Designing a helical minibinder for a Bacteroidota thioredoxin family protein

This site, on a thioredoxin family protein from a Bacteroidota bacterium, mixes exposed hydrophobic side chains with acidic and amide groups. A binder has to cover the greasy parts without leaving the polar ones buried and unpaired. All structures and binding effects described here are computed and would need confirming by experiment.

Target sequence: MKKGIIILLWIVLMPANSCRTGDPNDAGIFVADADYIQIVLFHLEQRCESCNAVENETLWLLEEEYSEEVLSGELRFIPLNFQTESGKKAARLLRASGQTLFVVKGDSIEDLTSPAFMYASTHPDYYQEALRTVLDKYLE

Starting binder sequence: NLSENVREFIILVIERLMRQYVENGEDLEELFDRFMKMAKKLKLSDEEAEDFWEEYAPKFEEEFEKEKAERQ

Predicted structure:
Amino acid sequence: MKKGIIILLWIVLMPANSCRTGDPNDAGIFVADADYIQIVLFHLEQRCESCNAVENETLWLLEEEYSEEVLSGELRFIPLNFQTESGKKAARLLRASGQTLFVVKGDSIEDLTSPAFMYASTHPDYYQEALRTVLDKYLE
Amino acid sequence: NLSENVREFIILVIERLMRQYVENGEDLEELFDRFMKMAKKLKLSDEEAEDFWEEYAPKFEEEFEKEKAERQ
Repeated sequence: MKKGIIILLWIVLMPANSCRTGDPNDAGIFVADADYIQIVLFHLEQRCESCNAVENETLWLLEEEYSEEVLSGELRFIPLNFQTESGKKAARLLRASGQTLFVVKGDSIEDLTSPAFMYASTHPDYYQEALRTVLDKYLE
Repeated sequence: NLSENVREFIILVIERLMRQYVENGEDLEELFDRFMKMAKKLKLSDEEAEDFWEEYAPKFEEEFEKEKAERQ
């Protein structure tokens, strides 16, 4: 099967260039007063397990239940390293003071930091329900 | 900029799946098949999805293997 052969070849033959700590080239851009929903995860350059869990569970929910909204551009997930210039700018605009998760549409901001960091690892369905509730509200 | 949002989302999904591979030892072929199903929901052709995987999966694998080695 071509997939198995391709996987083996690139594992063996292609050492990828080292990525810098924090990947600013993959970070989306936060836009103030956007008419679409922005799910903004502020993280440190050195990611902790809870940040990875929040990202994982967010992506899982969007893949399973919101793929059409991702496709249309109505929903955007934006992990931001708040130690970069763009992350610092977004953090000032949103008044983020550390690792946080915000859902933003226009000038509305919903702070889901508590359910995200409390539950993403241990009770992911609790986090996902909190996120789903806000997303469905903003999509109405 | 619909294709830019989809592109960024696809890359984030590849990153997540490669972390599961490196950190949890999950089956790479099963992760690839899961990625291909998700990419179809986002209207990527098989060729487009395979091109994204080929470009980004090795980069994330190397990054996460390096992180794992530095912790040990």

The binder's first helix lies across the target's helical residues Leu59, Leu62, Glu63 and Val70 and reaches strand residues Leu75, Arg76 and Pro79. Its second helix meets the target's Trp60, Glu63 and Ser67. Each trial alters the working design, the best binder so far, and is judged against it.

The first trial puts phenylalanine in place of Tyr21, a first-helix residue with no steady target contact. The replacement is predicted to be neutral and is not kept. The pose shifts, but Phe21 finds no partner either, so the lost hydroxyl probably contributed little.

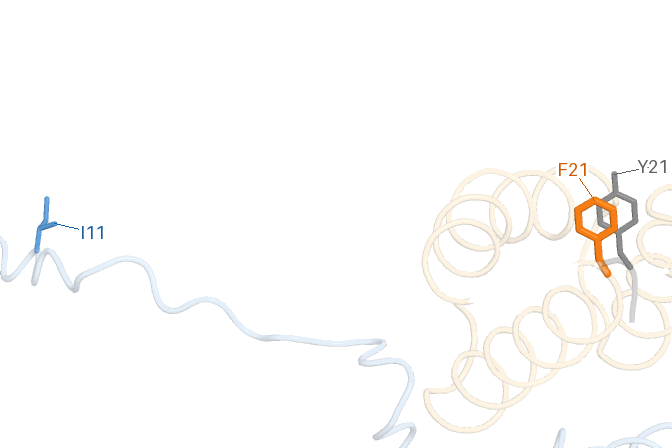
Phenylalanine in place of Tyr21, with target Ile11; in close-ups the old side chain is gray, the new one orange and target residues blue. Here and below, any dashes link polar atoms that lie close in one sampled model; the text follows the consensus of the predictions, so the two can differ.

Next come phenylalanine in place of Leu12, arginine in place of Glu29 and aspartate in place of Glu61. Only Leu12 engages the target, at Leu59 and Pro79. The variant is far inferior by the score. Phe12 keeps target Pro79 and reaches Phe77 but loses Leu59. A rigid ring may fit this patch poorly, though the other replacements could share the blame.

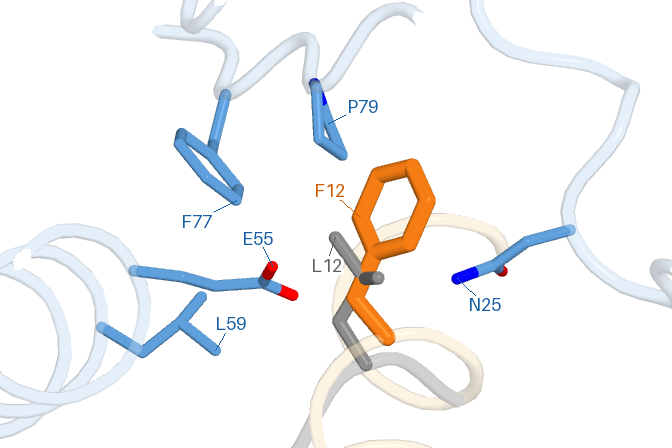
Phenylalanine in place of Leu12, with target Leu59, Phe77 and Pro79.

Trial 3 has serine in place of Phe9, which rests against target Leu59, Leu62, Glu63 and Val70, and proline in place of Glu61, a third-helix residue without steady contacts. The pair is predicted to be severely damaging, and no reliable binding pose emerges. Serine removes a central hydrophobic surface and proline tends to break helices, so either could be responsible.

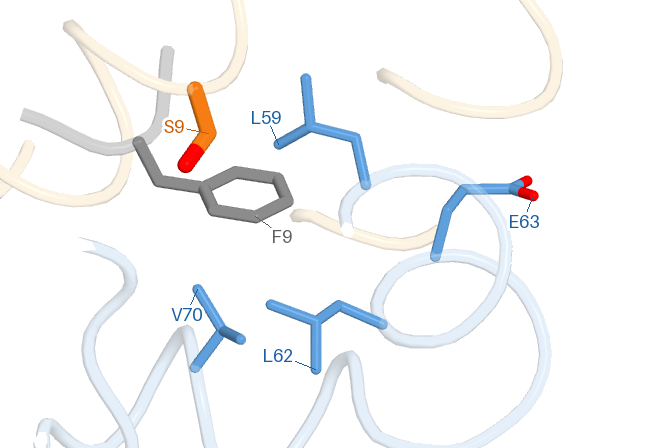
Serine in place of Phe9, with target Leu59, Leu62, Glu63 and Val70.

Trial 4 places tryptophan in place of Glu61 and leucine in place of Glu63, both on the binder's third helix and neither steadily touching the target. The variant comes out about level in the prediction, and the working design stands. In a shifted pose, binder Trp61 meets target Ile11 and binder Pro58 meets Met14, but these contacts outside the main site bring no evident gain.

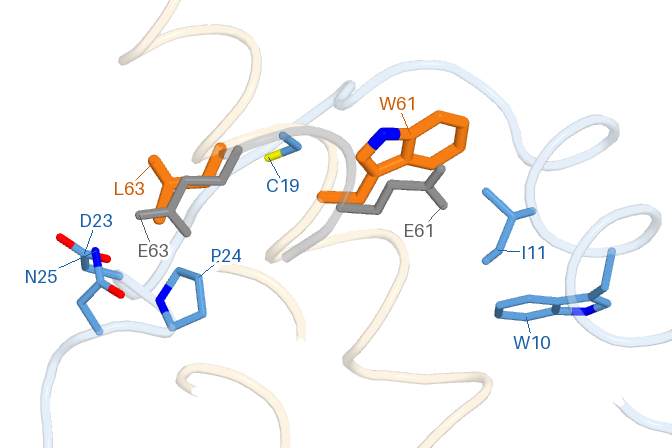
Tryptophan in place of Glu61 and leucine in place of Glu63, with target Trp10, Ile11 and Cys19.

Glycine in place of Lys41 follows, at a second-helix position that only grazes target Glu63, Glu64 and Ser67. This variant is expected to be a weaker binder. Gly41 also makes only glancing contact. Glycine may loosen the helix, and the replacement removes a positive charge near two target acids.

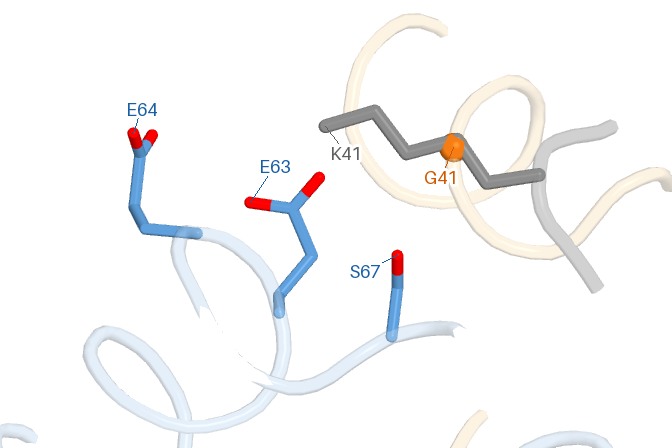
Glycine in place of Lys41, with target Glu63, Glu64 and Ser67.

Trial 6 combines glutamine in place of Arg16, asparagine in place of Gln20 and arginine in place of Lys59. Arg16 lies against target Asn56 and Leu59 and forms a salt bridge with Glu63; Gln20 brushes Asn56, and Lys59 has no steady partner. The combination comes out ahead in the prediction, and all three enter the working design. Gln16 now lies against target Glu55 and Leu59, while the other two make only faint contact. The salt bridge is evidently dispensable, and a shorter, neutral side chain may settle more easily here, though no replacement is tested alone.

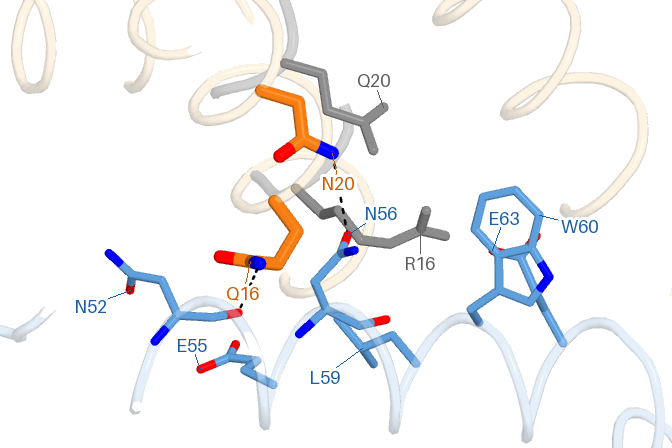
Glutamine in place of Arg16 and asparagine in place of Gln20, with target Glu55, Asn56, Leu59 and Glu63.

Trial 7 brings asparagine in place of Glu8, which skims the target loop at Ala27 and Gly28, and leucine in place of Val13, which by now only brushes target Leu59. The pair is predicted to be beneficial, and both are carried forward. Asn8 hydrogen-bonds to the backbone of target Ala27, and Leu13 reaches Leu59 and Trp60. Binder Gln16, Leu17 and Met38 also close around that tryptophan. The new hydrogen bond, the fuller packing or both could explain the gain.

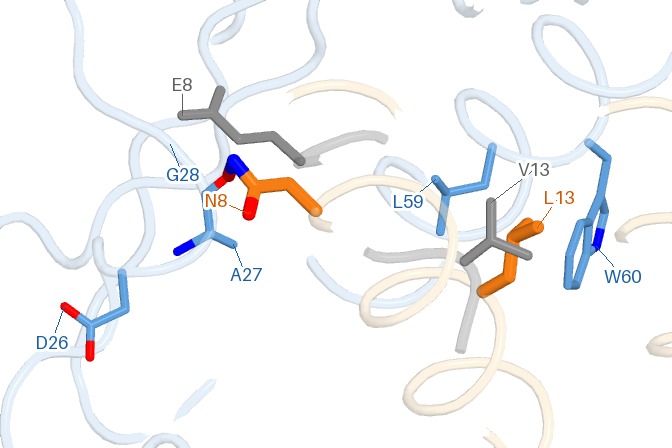
Asparagine in place of Glu8 and leucine in place of Val13, with target Ala27, Gly28, Leu59 and Trp60.

Trial 8 uses tyrosine in place of Asn8, asparagine in place of Gln16 and tryptophan in place of Lys43. Asn8 bonds to target Ala27, Gln16 bonds to Glu55 and touches Leu59 and Trp60, and Lys43, in a loop, leans on Leu71. The set is predicted to be strongly deleterious. The model yields no trustworthy complex, and with three contact positions changed together, the cause remains open.

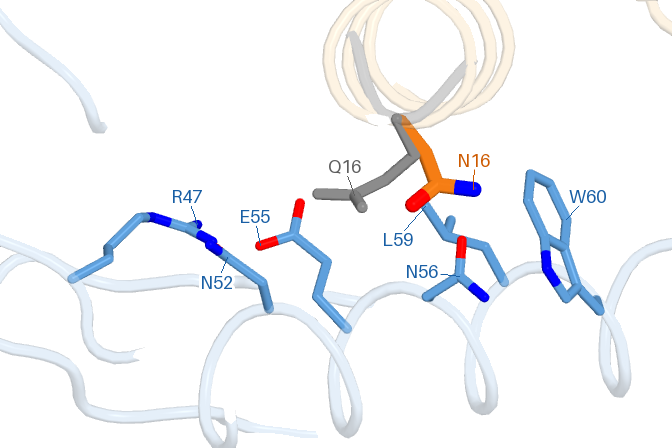
Asparagine in place of Gln16, overlaid on the working design's pose, with target Glu55, Leu59 and Trp60.

In trial 9 the binder has tyrosine in place of Gln16, the partner of target Glu55, Leu59 and Trp60, and lysine in place of Arg59, which has no steady contact. It falls far behind in the prediction. Tyr16 touches target Asn56 and Leu59 but lacks the bond to Glu55, and binder Leu13, Leu17 and Met38 all lose Trp60. The bulky ring plausibly pushes the helices out of position, although the lysine's effect is not separated.

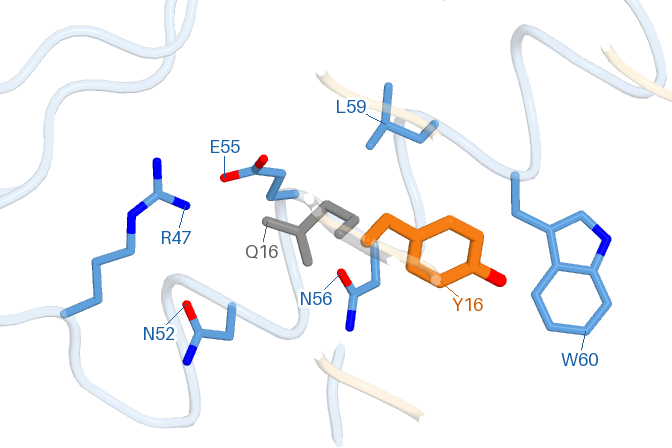
Tyrosine in place of Gln16, with target Glu55, Asn56, Leu59 and Trp60.

Trial 10 has isoleucine in place of Leu42, histidine in place of Lys43 and leucine in place of Phe60. Leu42 rests on target Ser67 and Val70, Lys43 rests on Leu71, and Phe60 has no steady target partner. A much weaker binder is expected. Ile42 trades target Val70 for Leu71, which His43 also touches. Binder Lys41 gains a salt bridge to target Glu64, but the first helix loses its contacts with Trp60. Altered packing at the interface or within the binder could account for the drop.

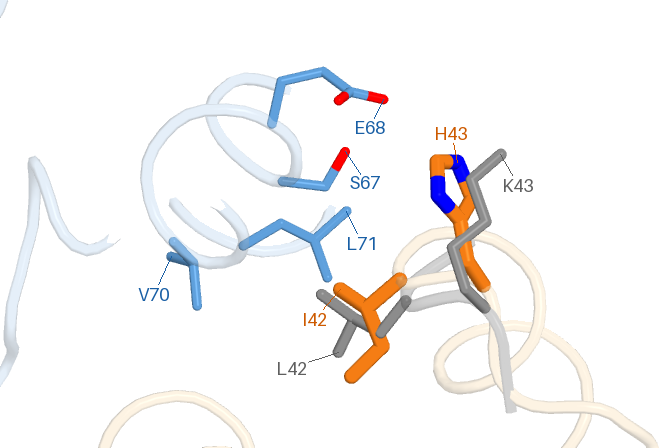
Isoleucine in place of Leu42 and histidine in place of Lys43, with target Ser67, Val70 and Leu71.

Methionine in place of Glu29 then changes a second-helix residue that does not steadily engage the target. It is predicted to be tolerated, without advantage, and is not adopted. Met29 stays unengaged too, suggesting that this charge matters little.

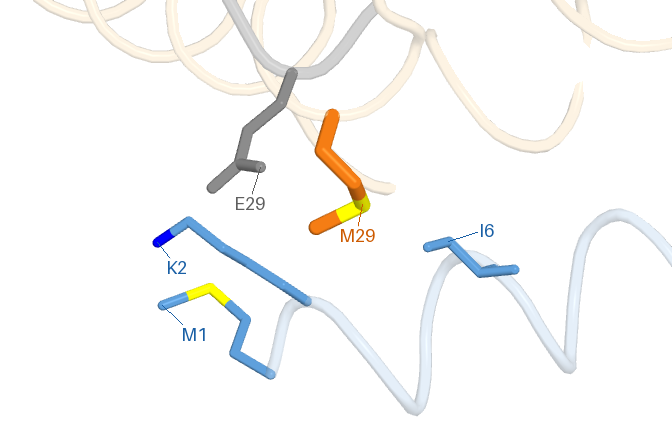
Methionine in place of Glu29, with target Met1, Lys2 and Ile6.

Trial 12 joins tyrosine in place of Asn8, histidine in place of Met38 and tyrosine in place of Phe60. Asn8 bonds to target Ala27, Met38 lies on Trp60 and Glu63, and Phe60 has no steady target contact. The result is markedly inferior by the score. Tyr8 covers target Ala27 and Gly28 without the backbone bond. His38 keeps both partners and adds a hydrogen bond to target Glu63, while binder Lys41 loses its bond to that residue's backbone. Both variants carrying Tyr8 fare badly, which makes it a suspect without isolating it.

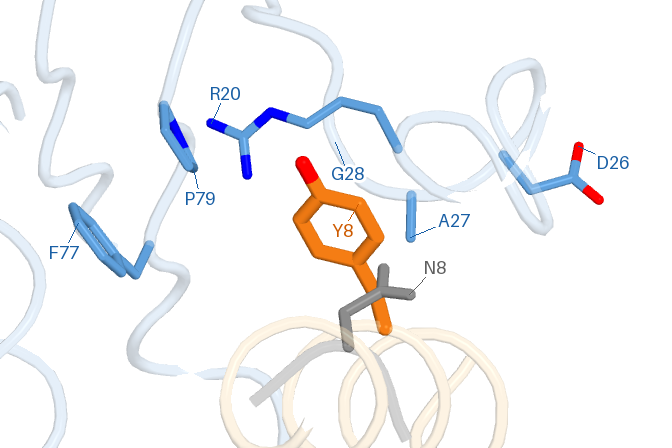
Tyrosine in place of Asn8, with target Asp26, Ala27 and Gly28.

Trial 13 is isoleucine in place of Leu12, which sits against target Leu59 and Pro79. This is predicted to be advantageous and joins the working design. Ile12 keeps both partners and adds target Phe77, whereas Phe12 reached Phe77 but lost Leu59. The branched shape seems to span the patch better. As the pose adjusts, binder Asn20 gains a hydrogen bond to target Asn56, and binder Leu13 moves from Leu59 and Trp60 to Glu63, so those earlier contacts appear negotiable.

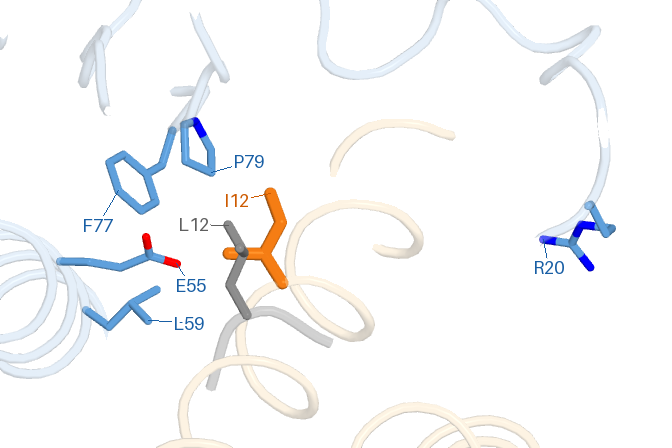
Isoleucine in place of Leu12, with target Leu59, Phe77 and Pro79.

Phenylalanine in place of Leu28 alters a second-helix position with no steady target partner. The prediction is essentially unchanged, and leucine stays. Phe28 gains no lasting contact, so its extra bulk apparently adds nothing to the interface.

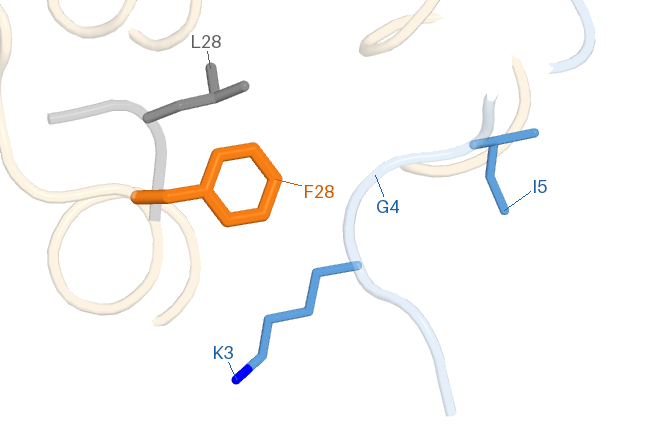
Phenylalanine in place of Leu28, with target Lys3, Gly4 and Ile5.

Trial 15 puts leucine in place of Arg34, which hydrogen-bonds to target Asn56, lies against Trp60 and forms a salt bridge with Glu63. The variant comes out behind in the prediction. Leu34 retains only target Trp60. Arginine probably suits this spot because its long side chain covers the ring while its charged tip serves the polar neighbors.

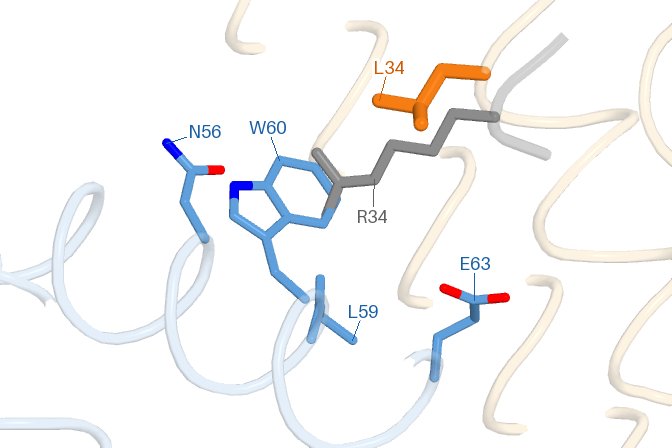
Leucine in place of Arg34, with target Asn56, Trp60 and Glu63.

Trial 16 has isoleucine in place of Glu54 and glutamine in place of Arg59, third-helix residues without steady target contacts. The pair is predicted to be neutral and is left out. Neither new residue engages the target, and the contacts that shift elsewhere make no evident net difference.

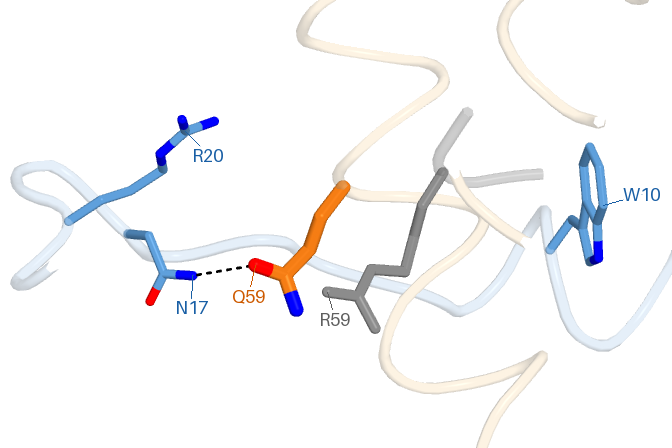
Glutamine in place of Arg59, with target Trp10, Asn17 and Arg20.

The best design is that of trial 13, carrying Asn8, Ile12, Leu13, Gln16, Asn20 and Arg59. It is far superior to the start by the score, and its interface is modelled with confidence.

Final binder sequence: NLSENVRNFIIILIEQLMRNYVENGEDLEELFDRFMKMAKKLKLSDEEAEDFWEEYAPRFEEEFEKEKAERQ

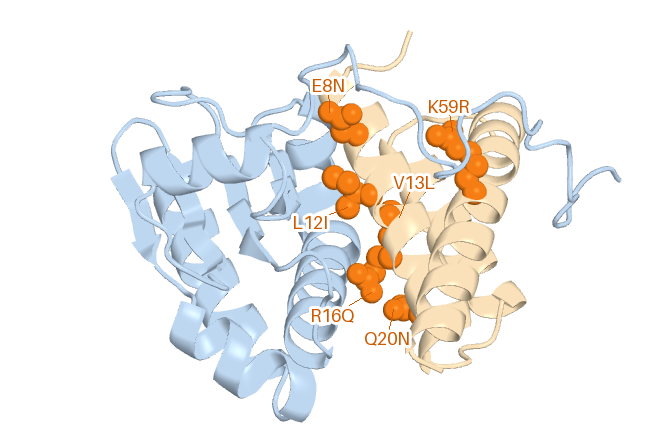
The final complex, with the target pale blue, the binder pale orange and side chains that differ from the start as orange spheres.

The predictions favor a hydrophobic center on the binder's first helix: Phe9 against target Leu59, Leu62 and Val70, and a branched Ile12 spanning Leu59, Phe77 and Pro79, with Leu13 alongside. Compact amides suit the edges, with binder Asn5 bonding to the backbone of target Val70 and Leu75, Asn8 at Ala27, Gln16 beside Glu55 and Asn20 at Asn56. On the second helix, the predictions favor Arg34 for target Asn56, Trp60 and Glu63, and lysine over glycine at position 41. Binder Met38 and Leu42 extend the packing toward target Ser67, Val70 and Leu71.

The predictions argue against aromatic rings at binder positions 8, 12 and 16, and against shrinking Phe9 or putting proline in the third helix, though all of these come from combined replacements. Adding hydrophobic side chains away from the main site brings no predicted benefit.